User: What chemical problem does this site on a bacterial ClbS/DfsB family four-helix bundle protein pose?
Target: MARATNKEELTEASSVGFQLLLAEIEAIPAAHRGAEFQFEGRDRTIRDVVCHLYEWHKLMLGWYDIGMRGDKPDIPAAGFTWRTTPDLNRELWADHQGTSLEAALELLAQSHQEVHALILRHTDEELFTRKLYAWTGTTSLGAYLVSCTSSHYDWGRKKIKKLSRSGFASAGPIV
Starting binder: DDDDDDFFTDDKYKALKKKLGSSYYKYKKAFVKKQRKKNPNLSDDDASNLFRDFLKSAAMNDDPEEFLSDLFDD

Backbone model:
Amino acid sequence: MARATNKEELTEASSVGFQLLLAEIEAIPAAHRGAEFQFEGRDRTIRDVVCHLYEWHKLMLGWYDIGMRGDKPDIPAAGFTWRTTPDLNRELWADHQGTSLEAALELLAQSHQEVHALILRHTDEELFTRKLYAWTGTTSLGAYLVSCTSSHYDWGRKKIKKLSRSGFASAGPIV
Amino acid sequence: DDDDDDFFTDDKYKALKKKLGSSYYKYKKAFVKKQRKKNPNLSDDDASNLFRDFLKSAAMNDDPEEFLSDLFDD
């Protein structure tokens, strides 16, 4: 799907992207939703993908809170740079190894509403004028919101779809 | 200018662009084609800015090249 370039497109893409992500998960039989992916990577299960999306919502909300006050948020996070994002992601992943899929989906639904509300709060100009806010650098508030909503939901949906196409592993280690 | 990103010194973006080499232009072409289906009047400058934003989105994931390859799946 094309990247949103105005408020109307972003509002729709955020909502539709979230619904398509949920639909992809719901299409997997409940007995298989705990299965490990047959491909390598940090995220081993659907829960891991959902928690990853949730944690990036939390990061976005934190950047927004600090940045819109006129301060400089630590992006992507305190102690990390974009080069060290794999280390950040591993820490975020480790924090959720006790989180059930049901709890993860509830967390994501709540954080989606919070991030989506930011889209609704701002005008088209506030969202898509580049360099309008210092904390967004050479891009826009809307580009950050695209990245943590529709773009990231599309990534998660396609990763989960790959599980459906390649079959299911058992929920645990080799037994 | 397109290579000068003064916001947080975006080393990940520069490293990704270098790693992709000639594939960079294949991904950009695929991205711009999809973007222009929705906005046929998208300027070259705006298309380039949007692709840079898309590449920064890919930096949120551990394997950005897999993220980029999805441009060809649908």
């Amino acid at each position: 799907m094309a990247r949103a370039t105005n408020k109307e497109e972003l509002t729709e893409a955020s909502s539709v992207g979230f619904q398509l992500l949920l639909a992809e998960i719901e299409a997997i039989p409940a007995a298989h939703r705990g299965a490990e992916f047959q491909f390598e990577g940090r995220d081993r299960t659907i829960r891991d993908v959902v928690c990853h999306l949730y944690e990036w919502h939390k990061l976005m909300l934190g950047w927004y809170d600090i940045g819109m006050r006129g301060d400089k948020p630590d992006i992507p996070a305190a102690g990390f740079t974009w080069r060290t994002t794999p280390d950040l992601n591993r820490e975020l992943w480790a924090d959720h190894q006790g989180t059930s899929l049901e709890a993860a989906l509830e967390l994501l639904a709540q954080s989606h509403q919070e991030v989506h509300a930011l889209i609704l709060r701002h005008t088209d100009e506030e969202l898509f004028t580049r360099k309008l806010y210092a904390w967004t650098g050479t891009t826009s508030l809307g580009a950050y919101l695209v990245s943590c909503t529709s773009s990231h939901y599309d990534w998660g949906r396609k990763k989960i779809k790959k599980l459906s196409r390649s079959g299911f592993a058992s929920a645990g280690p080799i037994v | 200018d397109d290579d000068d990103d003064d916001f947080f010194t975006d080393d990940k973006y520069k490293a990704l662009k270098k790693k992709l080499g000639s594939s960079y232009y294949k991904y950009k072409k695929a991205f711009v084609k999809k973007q222009r289906k929705k906005n046929p009047n998208l300027s070259d400058d705006d298309a380039s800015n949007l692709f840079r934003d898309f590449l920064k989105s890919a930096a949120m994931n551990d394997d950005p090249e897999e993220f980029l390859s999805d441009l060809f799946d649908d």

Advisor: The site mixes tryptophans with arginines and lysines, so a binder must cover greasy rings while accommodating positive charge. All structures here are modelled, and the outcomes drawn from them are predictions rather than measurements. Each round mutates the incumbent, the best design so far.

User: What do F54Y in helix 3 and D70E in helix 4 do?

Advisor: The prediction hardly moves, so the starting binder stays. Position 54 only grazes target R3 with either ring. D70 rests against target K158, while the longer E70 merely brushes it and D154.

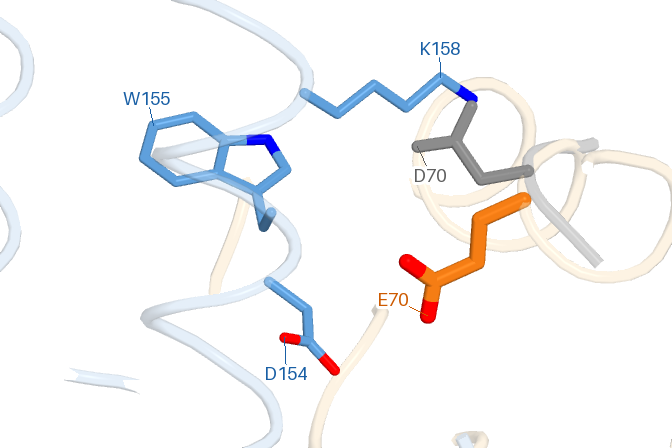
D70E near target D154, W155 and K158, with the old side chain gray, the new one orange and target residues blue. In every panel, a dashed line is a polar contact in that particular model; some don't hold up in repeat predictions, and the text doesn't count them.

User: And K38G in helix 2 with A59Q in helix 3?

Advisor: They come out level and are not kept. Glycine gives up the lysine's packing on target A2 and E9. Position 59 trades contact with target W82 for a backbone hydrogen bond to T85.

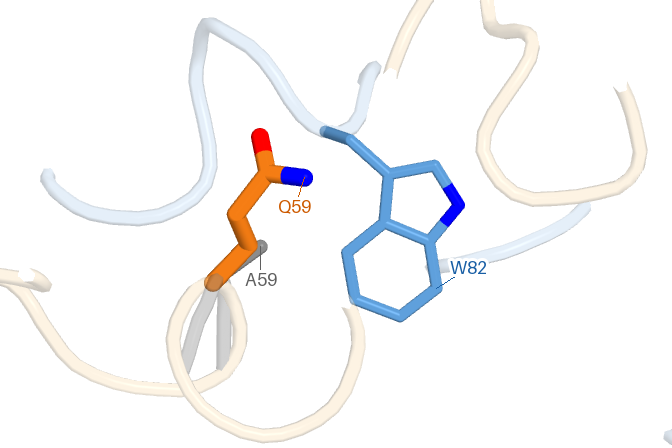
A59Q beside target W82.

User: What about F8V in helix 1 and F31E in helix 2?

Advisor: The pair falls far behind in the prediction, with no reliable placement of the binder. F8 lies on target I75 and F31 on target R3 in the incumbent. Losing both rings may remove too much packing, but their shares are unknown.

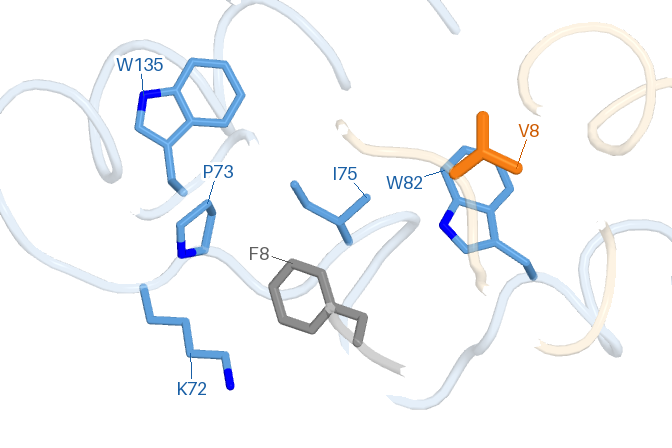
F8V overlaid on the incumbent's pose, near target K72, I75 and W82.

User: How do Q35R, K38R and F54M fare?

Advisor: They are predicted to weaken binding greatly, and the pose becomes uncertain. Q35, in helix 2, normally packs on target A2 and R3 and hydrogen bonds to the R3 backbone. Bulky arginines may fit poorly beside that already positive segment.

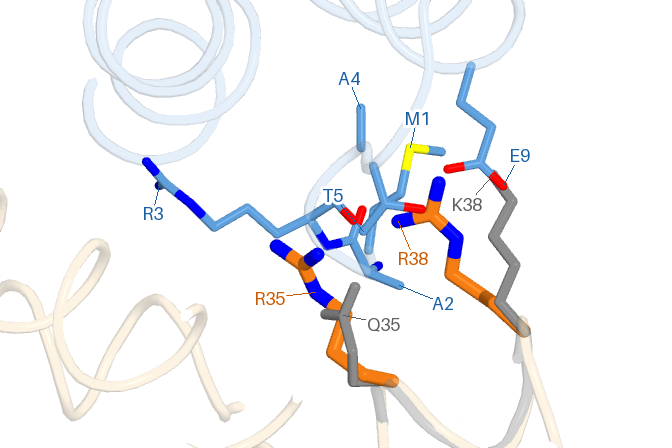
Q35R and K38R overlaid on the incumbent's pose, near target A2, R3 and E9.

User: What happens with N49S, M60F and E66Q?

Advisor: This variant comes out far behind, without a dependable modelled pose. In helix 3, the original N49 touches target R130 and M60 nestles among target W56, W82, S147 and H152. A rigid ring may not fit where flexible methionine does. E66Q also removes the helix 4 charge that pairs with target K162.

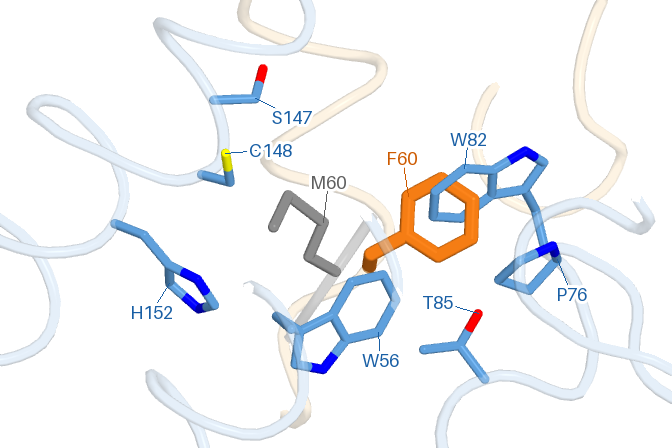
M60F overlaid on the incumbent's pose, among target W56, W82, S147 and H152.

User: And D53F with F54Y?

Advisor: Predicted binding weakens sharply, and no trustworthy complex emerges. D53, in helix 3, forms a salt bridge with target R130 and a hydrogen bond to T139, and phenylalanine can make neither. Since F54Y was tolerated earlier, D53F is the likelier cause.

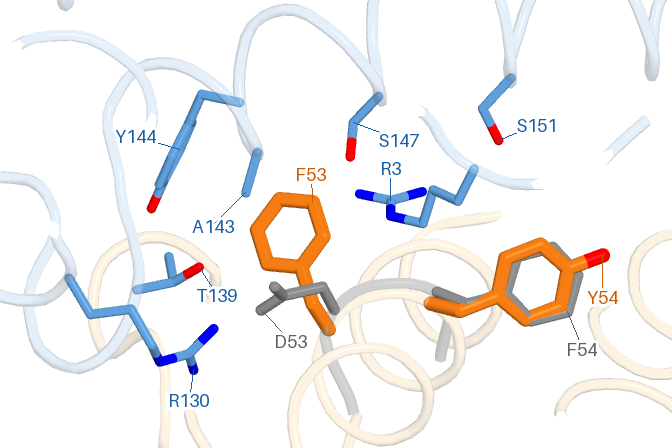
D53F and F54Y overlaid on the incumbent's pose, near target R3, R130 and T139.

User: What do F7T, F8L and L50V change?

Advisor: They draw level in the prediction, leaving the incumbent in place. Position 7 still skims target T138, and V50 in helix 3 keeps the leucine's packing on target T5 while adding R3. L8 loses target I75, so that contact looks dispensable.

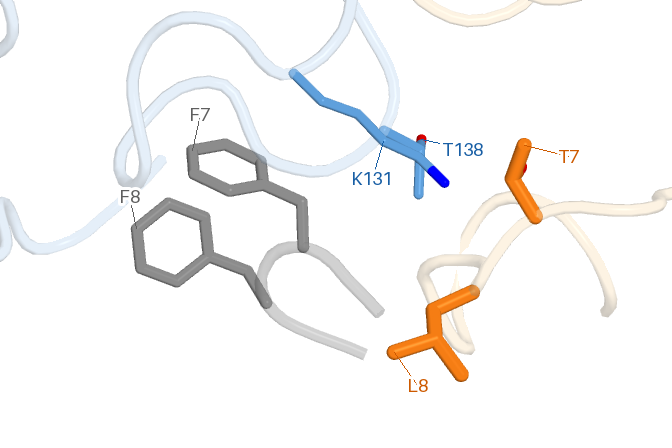
F7T and F8L near target K131 and T138, with the old binder overlaid on the new pose.

User: How about D6S, F8Q and D53W?

Advisor: They land far behind in the prediction, with the binding position unresolved. D6 in helix 1 only grazes target T138, and the F8 contact appears expendable. That points to tryptophan displacing the aspartate that pairs with target R130.

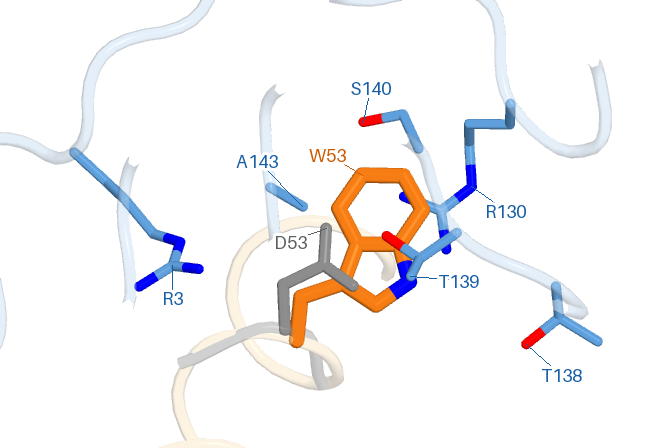
D53W overlaid on the incumbent's pose, near target R130, T139 and A143.

User: What comes of F7Y, A15D and L50V?

Advisor: Predicted binding is essentially unchanged, so none is kept. Y7 brushes target G137, and V50 again touches target R3 and T5. In helix 1, D15 forms a salt bridge with target R83, where alanine had no steady partner. An exposed ion pair may gain little over contact with water.

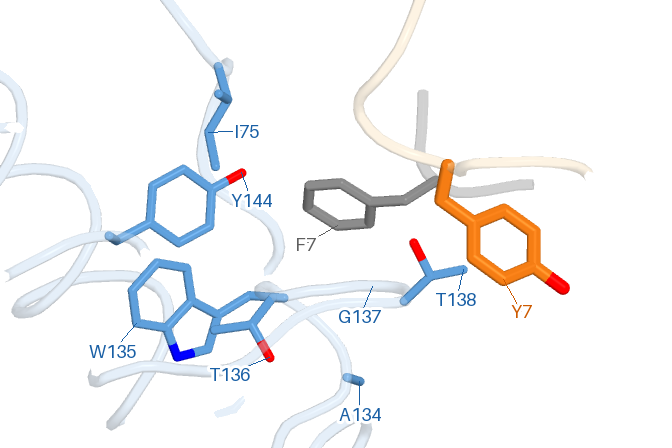
F7Y near target W135, G137 and T138.

User: And L50M, F67T and D74T?

Advisor: The variant drops far behind in the prediction and has no credible pose. The incumbent's L50 meets target T5, its F67 in helix 4 lies on target W155, and its terminal D74 has no steady partner. Threonine may cover the tryptophan poorly, though L50M could also contribute.

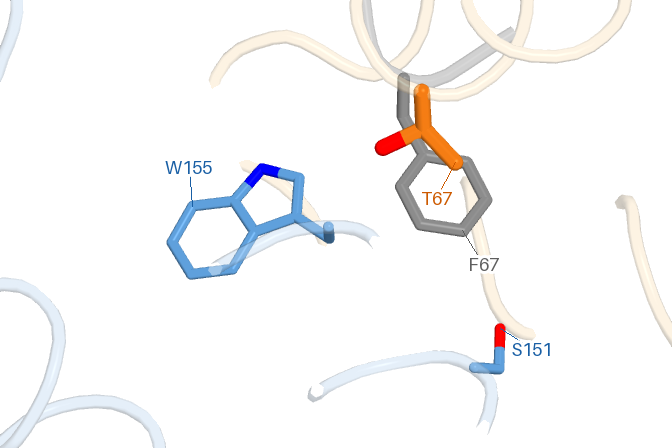
F67T overlaid on the incumbent's pose, beside target S151 and W155.

User: What about L50D with D53E?

Advisor: A large weakening is predicted, with the pose left in doubt. L50D puts charge where leucine packs on target T5. D53E keeps its charge but adds a carbon, which could misalign it with target R130 and T139. Either might be responsible.

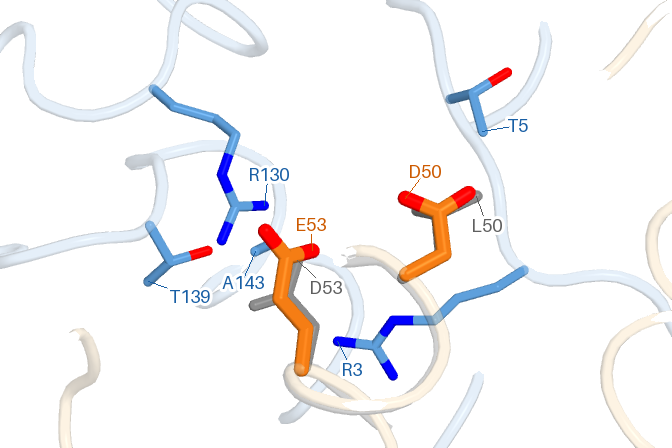
L50D and D53E overlaid on the incumbent's pose, near target T5, R130 and T139.

User: How do F8E and K12Y, both in helix 1, fare?

Advisor: They come out ahead in the prediction and enter the incumbent. E8 leaves target I75 and grazes T81 and W82. Y12 packs on target W82 and R83 as lysine did, but its ring plausibly suits both better, without placing positive charge beside arginine. The M60 backbone also gains a hydrogen bond to target H52. Neither mutation can be credited alone.

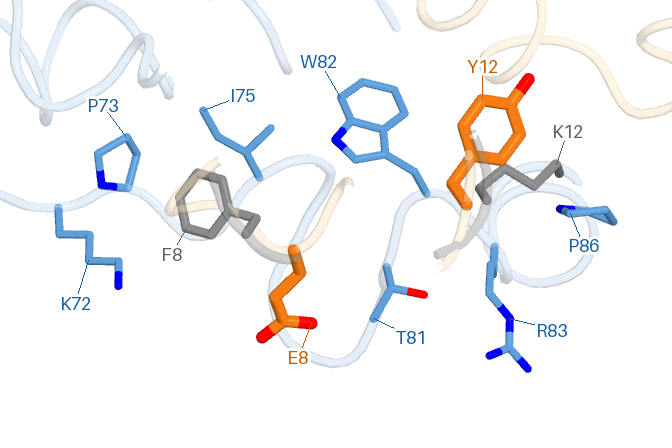
F8E and K12Y near target I75, T81, W82 and R83.

User: What follows from K38F, K56M and F67L?

Advisor: The prediction is a tie, so the incumbent stands. F38 keeps target A2 but loses the salt bridge K38 now makes with E9. M56 in helix 3 retains packing on target W82 and Y144 without the lysine's hydrogen bond to Y144. L67 lets go of target W155. The contacts don't explain why these losses cost so little.

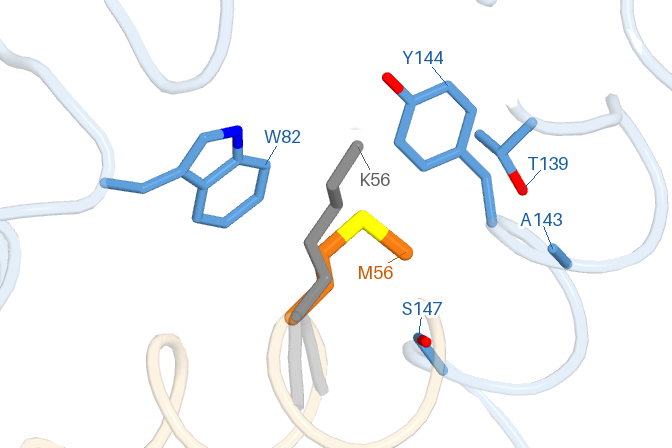
K56M near target W82 and Y144.

User: And Y12K with Q35V?

Advisor: Together they are predicted to weaken binding substantially. The restored K12 still touches target W82 and R83, but V35 loses target A2 and R3, including the backbone hydrogen bond. Valine lacks glutamine's reach and amide, though removing the tyrosine may matter too.

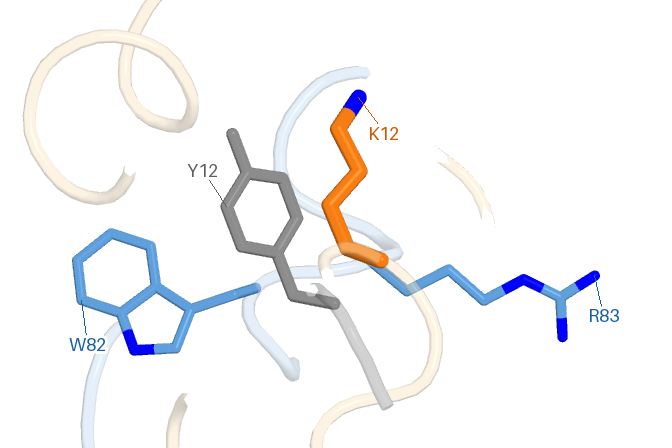
Y12K beside target W82 and R83.

User: What do E66A, F67L and D70S do to helix 4?

Advisor: They put the design far behind in the prediction. The pose shifts, and the salt bridge to target K162, the packing on W155 and the light touch on K158 all vanish. F67L was tolerated before, so losing acids beside these lysines is the likelier problem.

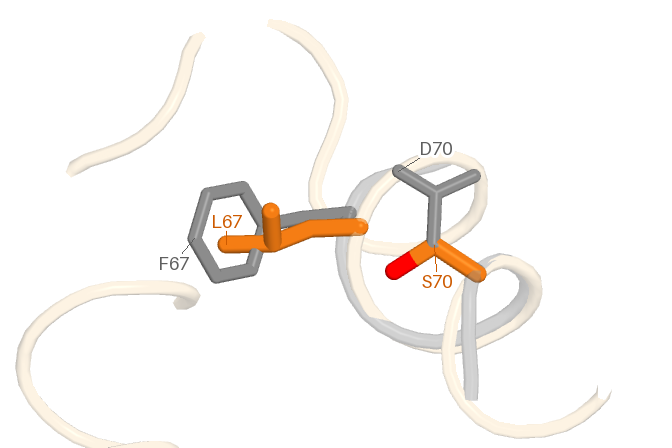
F67L and D70S, with the old binder overlaid on the new pose and no target residue close enough to draw.

User: How about K56I and S57G in helix 3?

Advisor: Predicted binding holds about steady, and the incumbent remains. I56 keeps target W82 but loses Y144, while glycine forfeits the serine's hydrogen bonds to target R3 and S147. Those bonds seem optional here, unless isoleucine offsets their loss.

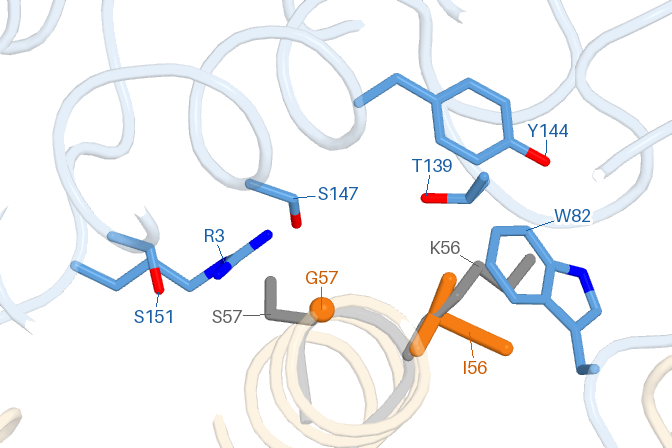
K56I and S57G near target R3, W82, Y144 and S147.

User: What happens with F7D, K56I and N61V?

Advisor: This set is predicted to strengthen binding and becomes the incumbent. D7 drops a faint contact with target T136, and I56 again rests on target W82. In the loop after helix 3, V61 gives up asparagine's hydrogen bond to target H152 but stays on W155, whose ring may prefer a nonpolar neighbour. S57 gains a hydrogen bond to target S151, and D62 one to the target R42 backbone. K56I brought no gain alongside S57G, but no variant isolates the cause here.

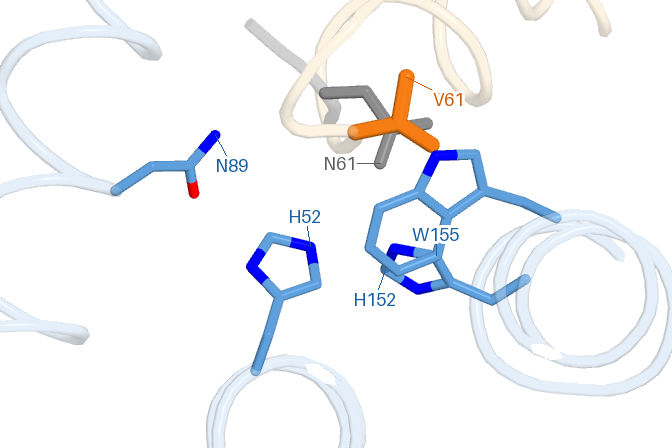
N61V among target H52, N89, H152 and W155.

User: And Y12Q, K38L and F67T?

Advisor: They come out behind in the prediction and are not kept. Q12 retains target W82 and R83, adding T81 and a hydrogen bond to the W82 backbone. L38 loses the salt bridge to target E9 and a hydrogen bond to the R3 backbone, while T67 scarcely reaches target W155. Since other replacements at 38 were tolerated, the lost rings may matter more.

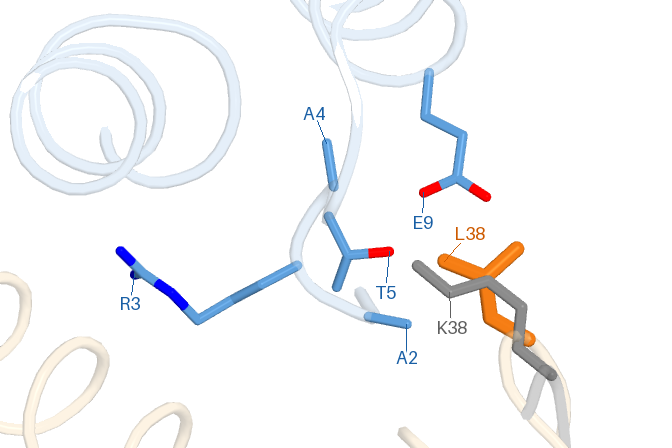
K38L near target A2, R3 and E9.

User: Which design is best overall?

Advisor: The round 17 design, carrying F7D, F8E, K12Y, K56I and N61V, comes out far ahead of the start in the prediction, with a confidently modelled interface.
Final binder: DDDDDDDETDDYYKALKKKLGSSYYKYKKAFVKKQRKKNPNLSDDDASNLFRDFLISAAMVDDPEEFLSDLFDD

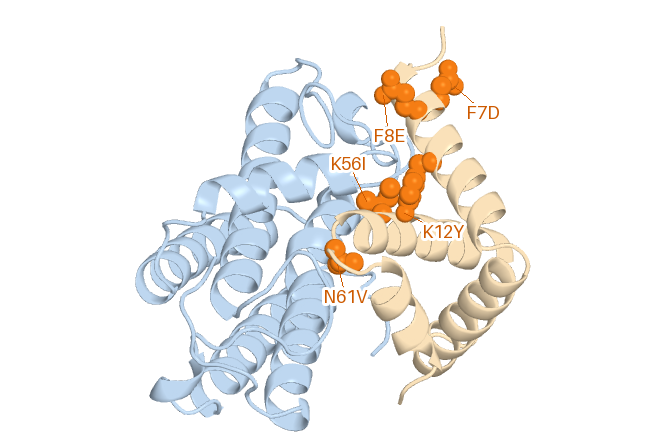
The whole final complex, with the target pale blue, the binder pale orange and side chains that differ from the start as orange spheres.

User: What does this target want from a binder?

Advisor: The predictions favor nonpolar cover for its tryptophans: binder Y12 and I56 on target W82, flexible M60 between W56 and W82, and V61 and F67 on W155. Around these, they favor acids facing positive residues, with binder D53 at target R130, D62 at R42 and K159, and E66 at K162. Binder F31 and Q35 supply a ring and an amide for target R3.

Binder positions 7, 8, 38 and 56 accept varied side chains, and valine can serve at 50. The predictions discourage replacing D53, Q35 or E66, putting a ring at 60, or shrinking F67 to threonine. Each of those changes comes with other mutations, so these cautions remain inferences.